# Changing a minibinder against a DUF3173 protein

The target, a DUF3173 domain-containing protein from Flavobacteriales: MKKTNTYEPIDREIVKQMSIDIQAYLVENNLERVKTKDLMPFLIEKGYFPHDRKKGYPLRQILNDLERSEELSLLPQASPEKLEVEREKDKSKKISTYWYFNPVK

The starting 90-residue minibinder: SVLERFERFLRYLRDEGARDRNWRYRIRRFVRIVERTLDRELADLFKREVELVLTDEGTEEPETDEEVVEDLISVLEDFIEELRRRARQQ

The site centred on a basic target loop carrying His51, Arg53, Lys54 and Lys55, with Tyr57 and Arg60 on the following helix and Tyr98 on a nearby strand. The binder met it with helices 3 and 4 and the acidic loop between them. All structures and binding outcomes here were predicted rather than measured. Each variant was made from, and compared with, the best design so far, called the template.

## Leu52Lys/Glu57Tyr/Glu63Trp

Predicted affinity fell sharply with Leu52Lys/Glu57Tyr/Glu63Trp. Binder Leu52 had rested against target Tyr57, but the variant could not be placed reliably. Adding a lysine and removing two acids probably suited this basic surface poorly.

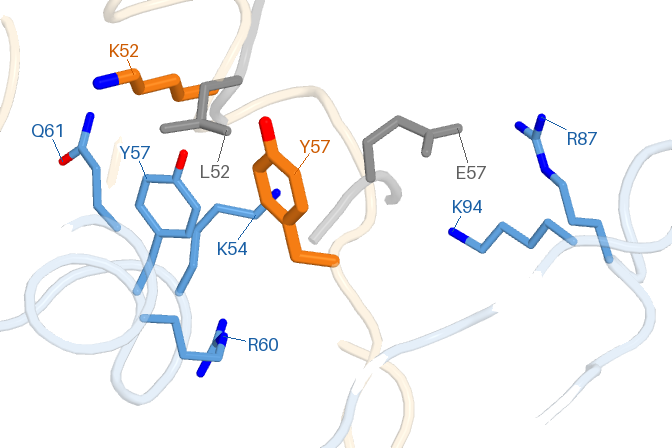
Glu57Tyr and Leu52Lys overlaid on the template pose near target Lys54, Tyr57 and Arg60, with old side chains gray, new ones orange and target residues blue. Each close-up shows one of several predicted models, with close polar atoms joined by dashes; the discussion ignores those that don't recur across predictions.

## Glu63Lys

Glu63Lys alone was expected to reduce affinity greatly. The glutamate had only grazed target Lys54 and Lys55, yet the variant had no dependable binding mode. Repulsion between those lysines and the new one was a plausible cause.

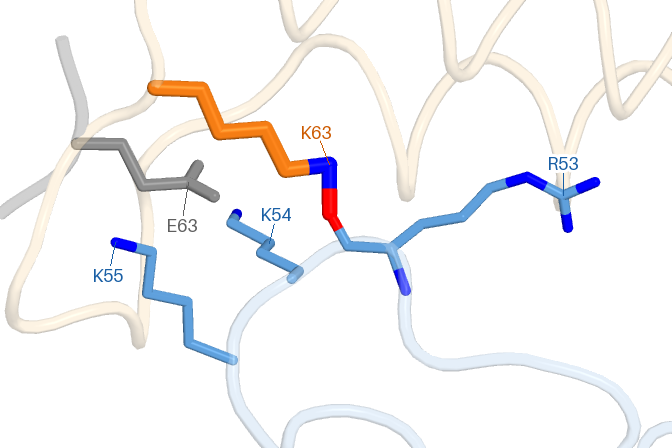
Glu63Lys beside target Arg53, Lys54 and Lys55.

## Glu60Asp/Asp71Lys/Asp78Ser

Glu60Asp/Asp71Lys/Asp78Ser brought a large fall in predicted affinity. In the template, Glu60 paired with target Arg60, while Asp71 and Asp78 both met target Arg53. No convincing complex emerged, perhaps because the first acid was shortened and the others removed.

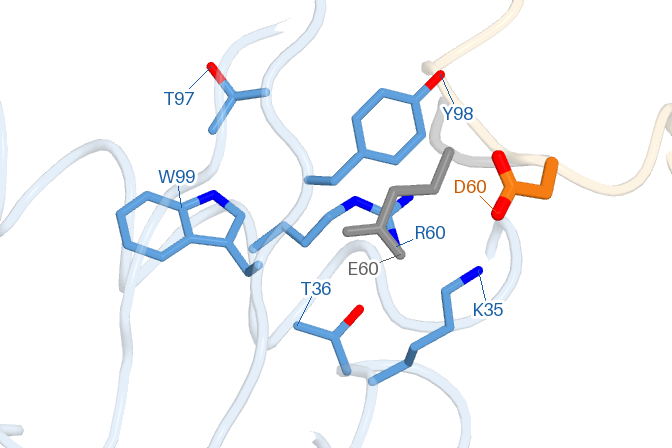
Glu60Asp overlaid on the template pose, with target Arg60, Tyr98 and Trp99.

## Asp56Pro/Glu67Ala/Phe79Tyr

With Asp56Pro/Glu67Ala/Phe79Tyr, predicted affinity fell. The salt bridges from binder Asp56 to target Arg87 and from binder Glu67 to target Lys55 disappeared, as did the packing of position 79 against target Tyr7. The binder also shifted, so the cost could have arisen in several places.

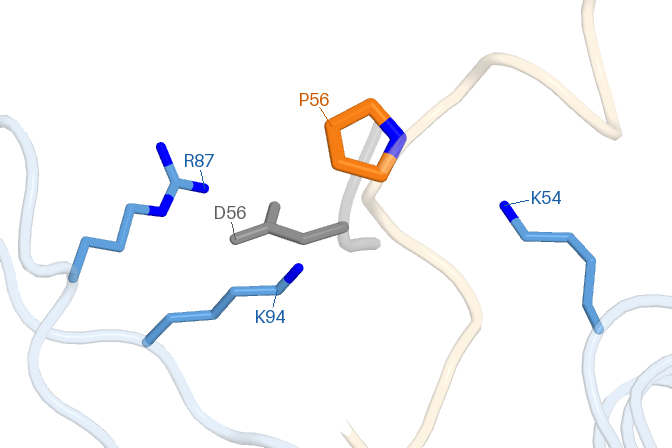
Asp56Pro with target Lys54, Arg87 and Lys94.

## Glu60Ile/Glu61Met/Pro62Ala

The loop changes Glu60Ile/Glu61Met/Pro62Ala were expected to reduce affinity severely. Binder Glu60 had formed a salt bridge with target Arg60, and binder Glu61 had paired with target Lys37 and Lys55. Nonpolar side chains cannot do this, which may explain why the placement became uncertain.

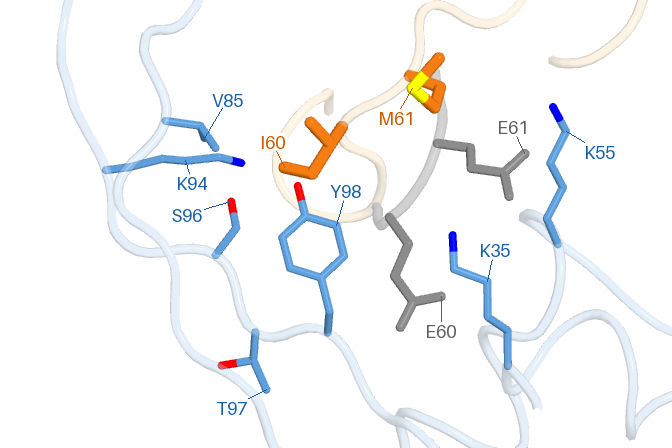
Glu60Ile and Glu61Met overlaid on the template pose near target Lys35, Lys55 and Tyr98.

## Leu52Tyr/Thr55Asp/Asp71Met

Predicted affinity dropped steeply for Leu52Tyr/Thr55Asp/Asp71Met. All three original residues had hydrogen-bonded to target Lys54, binder Asp71 using its side chain to reach the target backbone. Methionine would be a poor substitute there, although without a trustworthy pose no single change could be blamed.

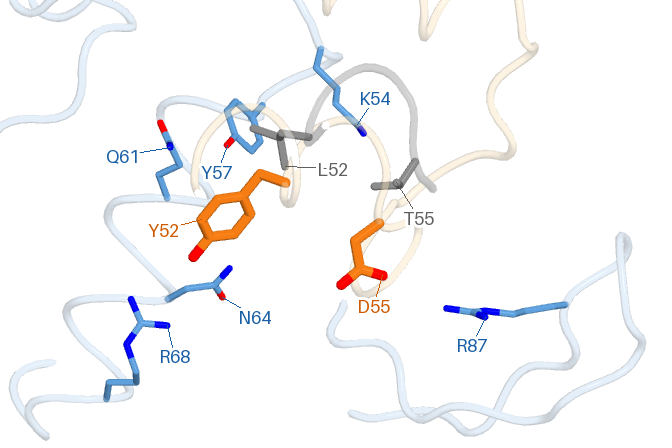
Leu52Tyr and Thr55Asp near target Lys54, Tyr57 and Gln61.

## Thr59Glu/Glu60Val/Glu63Tyr

Thr59Glu/Glu60Val/Glu63Tyr lowered predicted affinity. The new Glu59 paired with target Lys54 and Arg60, and the new Tyr63 lay against target Lys54 and Lys55, bonding to their backbone. However, binder Val60 retained only the packing against target Tyr98, and the binder moved, losing the backbone hydrogen bonds of its Glu57 and Gly58. The losses apparently outweighed the gains.

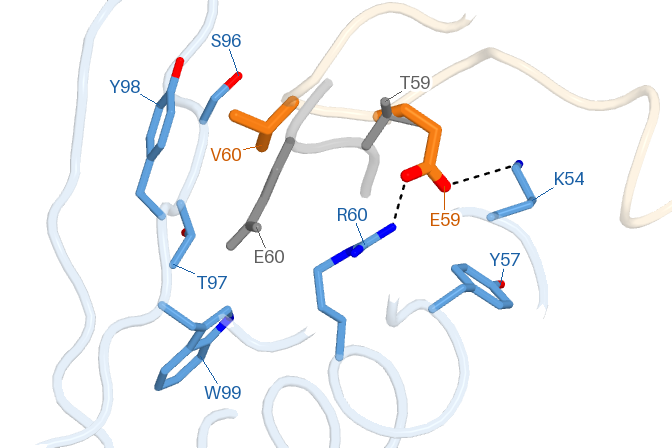
Thr59Glu and Glu60Val with target Lys54, Arg60 and Tyr98.

## Glu63Met

Glu63Met was expected to enhance affinity, and this variant became the template. Where glutamate had hardly reached target Lys54 and Lys55, methionine packed against both. A lysine has a long hydrocarbon stem beneath its charge, and a flexible nonpolar side chain probably made better use of that surface.

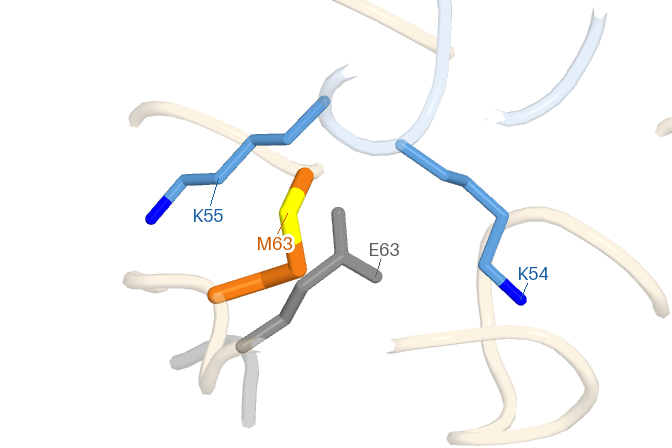
Glu63Met beside target Lys54 and Lys55.

## Glu60Ala/Pro62Glu/Asp78Asn

A large drop in predicted affinity followed Glu60Ala/Pro62Glu/Asp78Asn. Binder Ala60 still touched target Arg60, and binder Asn78 still hydrogen-bonded to target His51, but the salt bridges from these positions to target Arg60 and Arg53 were gone and the pose shifted. The acid added at 62 formed no replacement bridge, suggesting that the placement of charge mattered.

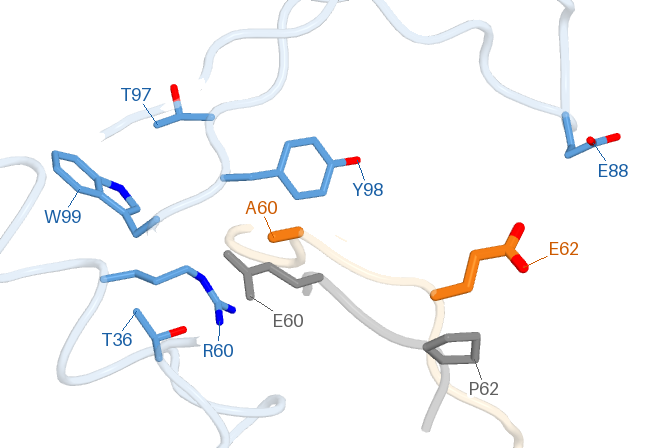
Glu60Ala and Pro62Glu with target Thr36, Arg60 and Tyr98.

## Leu52Phe/Thr59Ala/Asp78Glu

Predicted affinity rose with Leu52Phe/Thr59Ala/Asp78Glu, and all three changes were carried forward. Binder Phe52 kept leucine's contacts with target Lys54 and Tyr57 and also reached target Asn5. Binder Glu78 preserved the bonds to target His51 and Arg53 while adding packing against target Met1 and His51. Position 59 remained peripheral.

The larger side chains may have compensated for the salt bridges lost to target Arg60 and Lys37, though neither was tested alone.

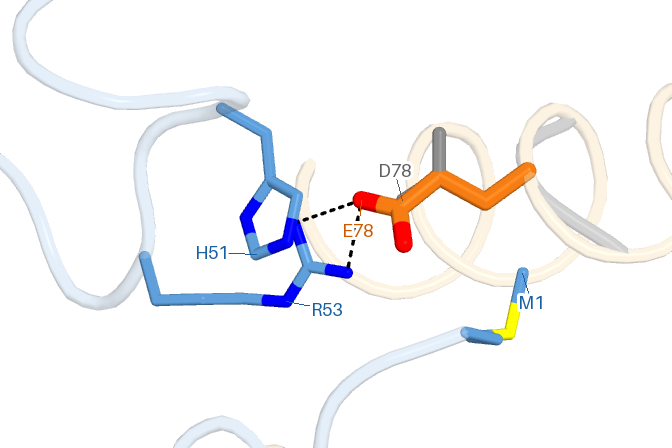
Asp78Glu with target Met1, His51 and Arg53, the earlier binder overlaid on the new pose.

## Glu60Asp/Glu67Gln/Asp71Glu

Glu60Asp/Glu67Gln/Asp71Glu was expected to reduce affinity substantially. The template's Glu60 now paired with target Lys35, its Glu67 with target Lys55, and its Asp71 held the backbone of target Lys54. These conservative changes left no reliable pose, suggesting that side-chain reach, the charge at 67, or both were important.

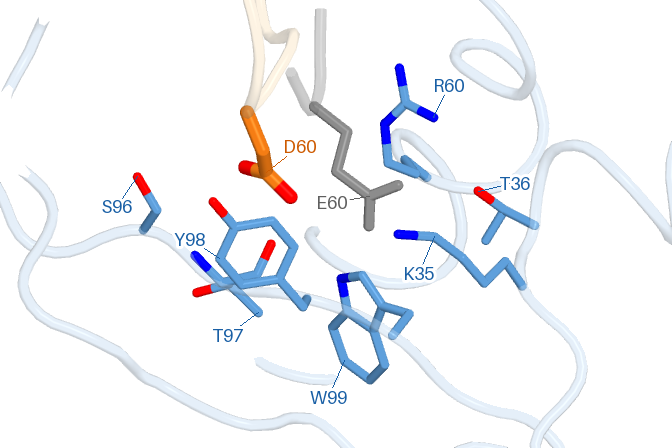
Glu60Asp overlaid on the template pose near target Lys35, Arg60 and Tyr98.

## Phe52Tyr/Glu61Leu/Glu67Arg

For Phe52Tyr/Glu61Leu/Glu67Arg, predicted affinity fell a long way. The changes removed acidic partners of target Lys35 and Lys55 and put a positive charge near the latter. That seemed the likeliest trouble, but with no credible complex the added hydroxyl at 52 could not be judged.

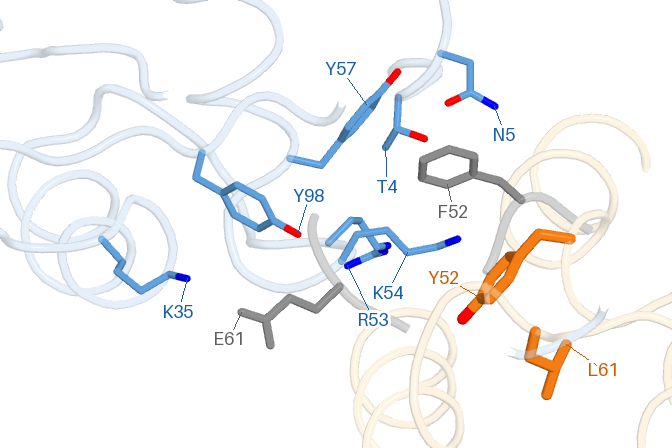
Phe52Tyr and Glu61Leu overlaid on the template pose, with target Asn5, Lys35, Lys54 and Tyr57.

## Arg48Glu/Leu54Met/Thr55Ser

Arg48Glu/Leu54Met/Thr55Ser raised predicted affinity and became the template. Binder Arg48 had sat close to the like-charged target Lys3, whereas glutamate packed against it and formed a salt bridge. Binder Met54 made no persistent contact, and binder Ser55 kept its backbone bond to target Lys54, now joined by one from binder Val53. The charge reversal was the most natural explanation, though it was not isolated.

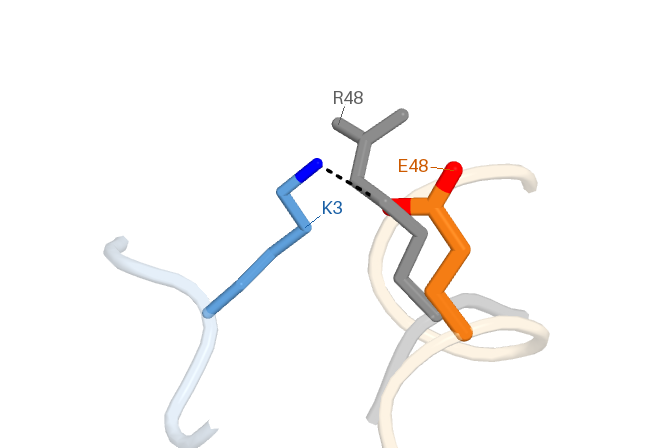
Arg48Glu beside target Lys3.

## Glu57Trp/Met63Tyr/Phe79Val

Predicted affinity was much lower after Glu57Trp/Met63Tyr/Phe79Val. The binder's Trp57 and Tyr63 still engaged target Lys54, and its Val79 still touched target Met1. That methionine lost contact with binder Glu78 and Glu82 but gained binder Glu49. These modest rearrangements did not explain so large a fall.

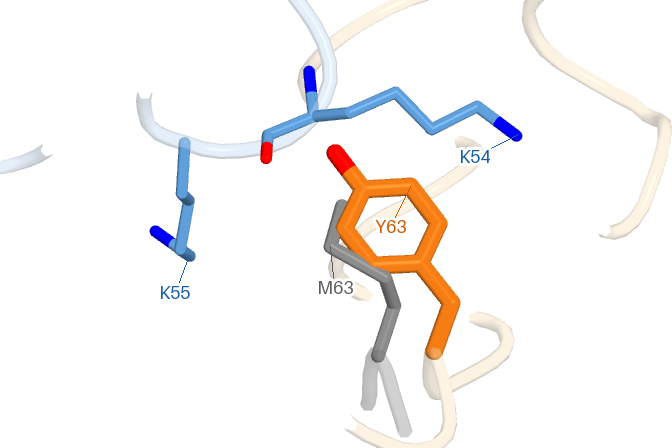
Met63Tyr with target Lys54 and Lys55.

## Glu48Arg/Glu60Trp/Phe79Ala

Glu48Arg/Glu60Trp/Phe79Ala was expected to reduce affinity sharply. Binder Arg48 again faced the positive target Lys3. Binder Trp60 lay against target Arg60 and Tyr98 but could not pair with target Lys35, and binder Ala79 scarcely reached target Met1. Each change plausibly contributed.

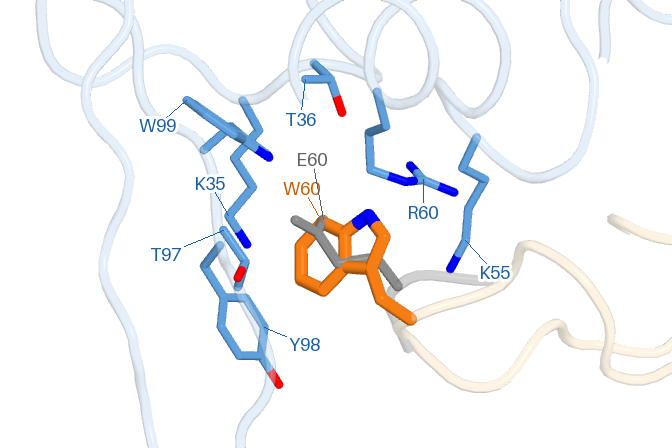
Glu60Trp among target Lys35, Arg60 and Tyr98.

## Ser55Asp

With Ser55Asp alone, predicted affinity fell. The residue's own backbone bond to target Lys54 survived, but the one from binder Val53 was lost. Aspartate gained no salt bridge and may have disturbed the turn out of helix 3.

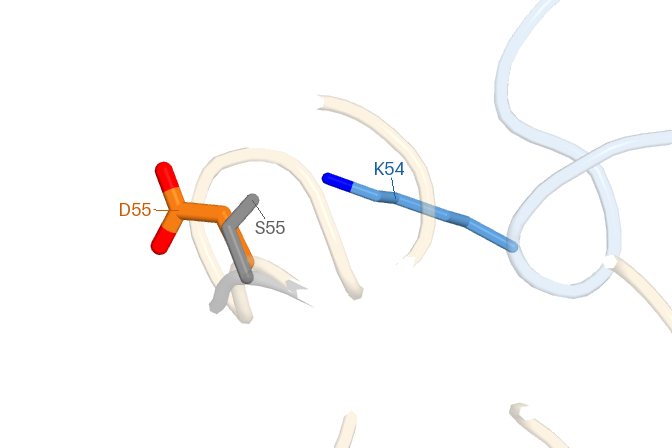
Ser55Asp beside target Lys54.

## Glu78Arg

The reversal Glu78Arg reduced predicted affinity. Arginine still hydrogen-bonded to target His51 but gave up the salt bridge to target Arg53 and the packing against target Met1. Helix 3 also lost contacts with target Lys3 and Thr4. As with the earlier serine and asparagine variants, the result suggested that position 78 needed an acid.

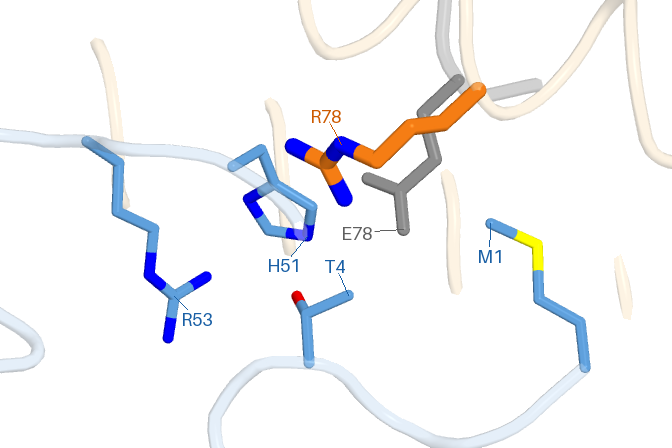
Glu78Arg with target Met1, Thr4, His51 and Arg53.

## The final design and what the target favors

The best design came from the Arg48Glu/Leu54Met/Thr55Ser variant, which also carried Glu63Met and Leu52Phe/Thr59Ala/Asp78Glu. Its interface was modelled with confidence, and its predicted affinity was far above that of the start.

Its sequence: SVLERFERFLRYLRDEGARDRNWRYRIRRFVRIVERTLDRELADLFKEEVEFVMSDEGAEEPMTDEEVVEDLISVLEEFIEELRRRARQQ

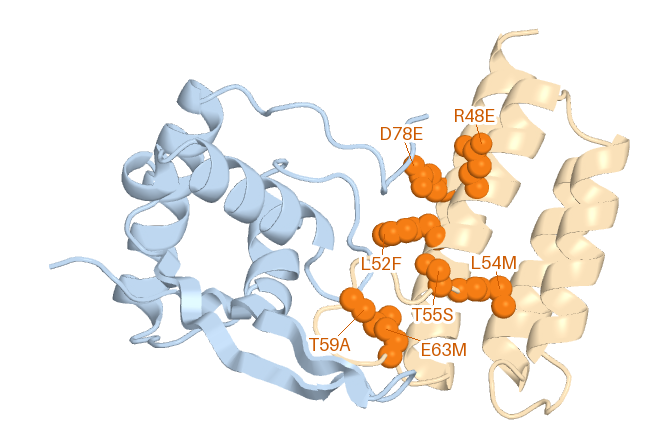
The final complex, with the target pale blue, the binder pale orange and side chains that differ from the start as orange spheres.

The predictions favored binder acids placed against particular basic residues: Glu78 and Glu49 at target Arg53, Glu48 at target Lys3, and Glu60 at target Lys35. They also favored nonpolar packing, with binder Met63 along target Lys54, binder Phe52 between the target's N-terminal segment and its Lys54 and Tyr57, and binder Phe79 against target Met1. Target Lys54 was further held by binder Asp71 and by the backbone at the end of helix 3 and the start of the loop. The evidence was most direct for methionine at 63 and an acid at 78, while the rest came from combined changes or contacts alone.

The predictions argued against positive charge at binder positions 48, 63 and 78, and against aspartate at 55, where extra negative charge found no partner. Every variant that replaced binder Glu60, Glu61, Glu67, Asp71 or Phe79 also fared worse, always alongside other changes, so the favored course was to keep those residues and add packing around them.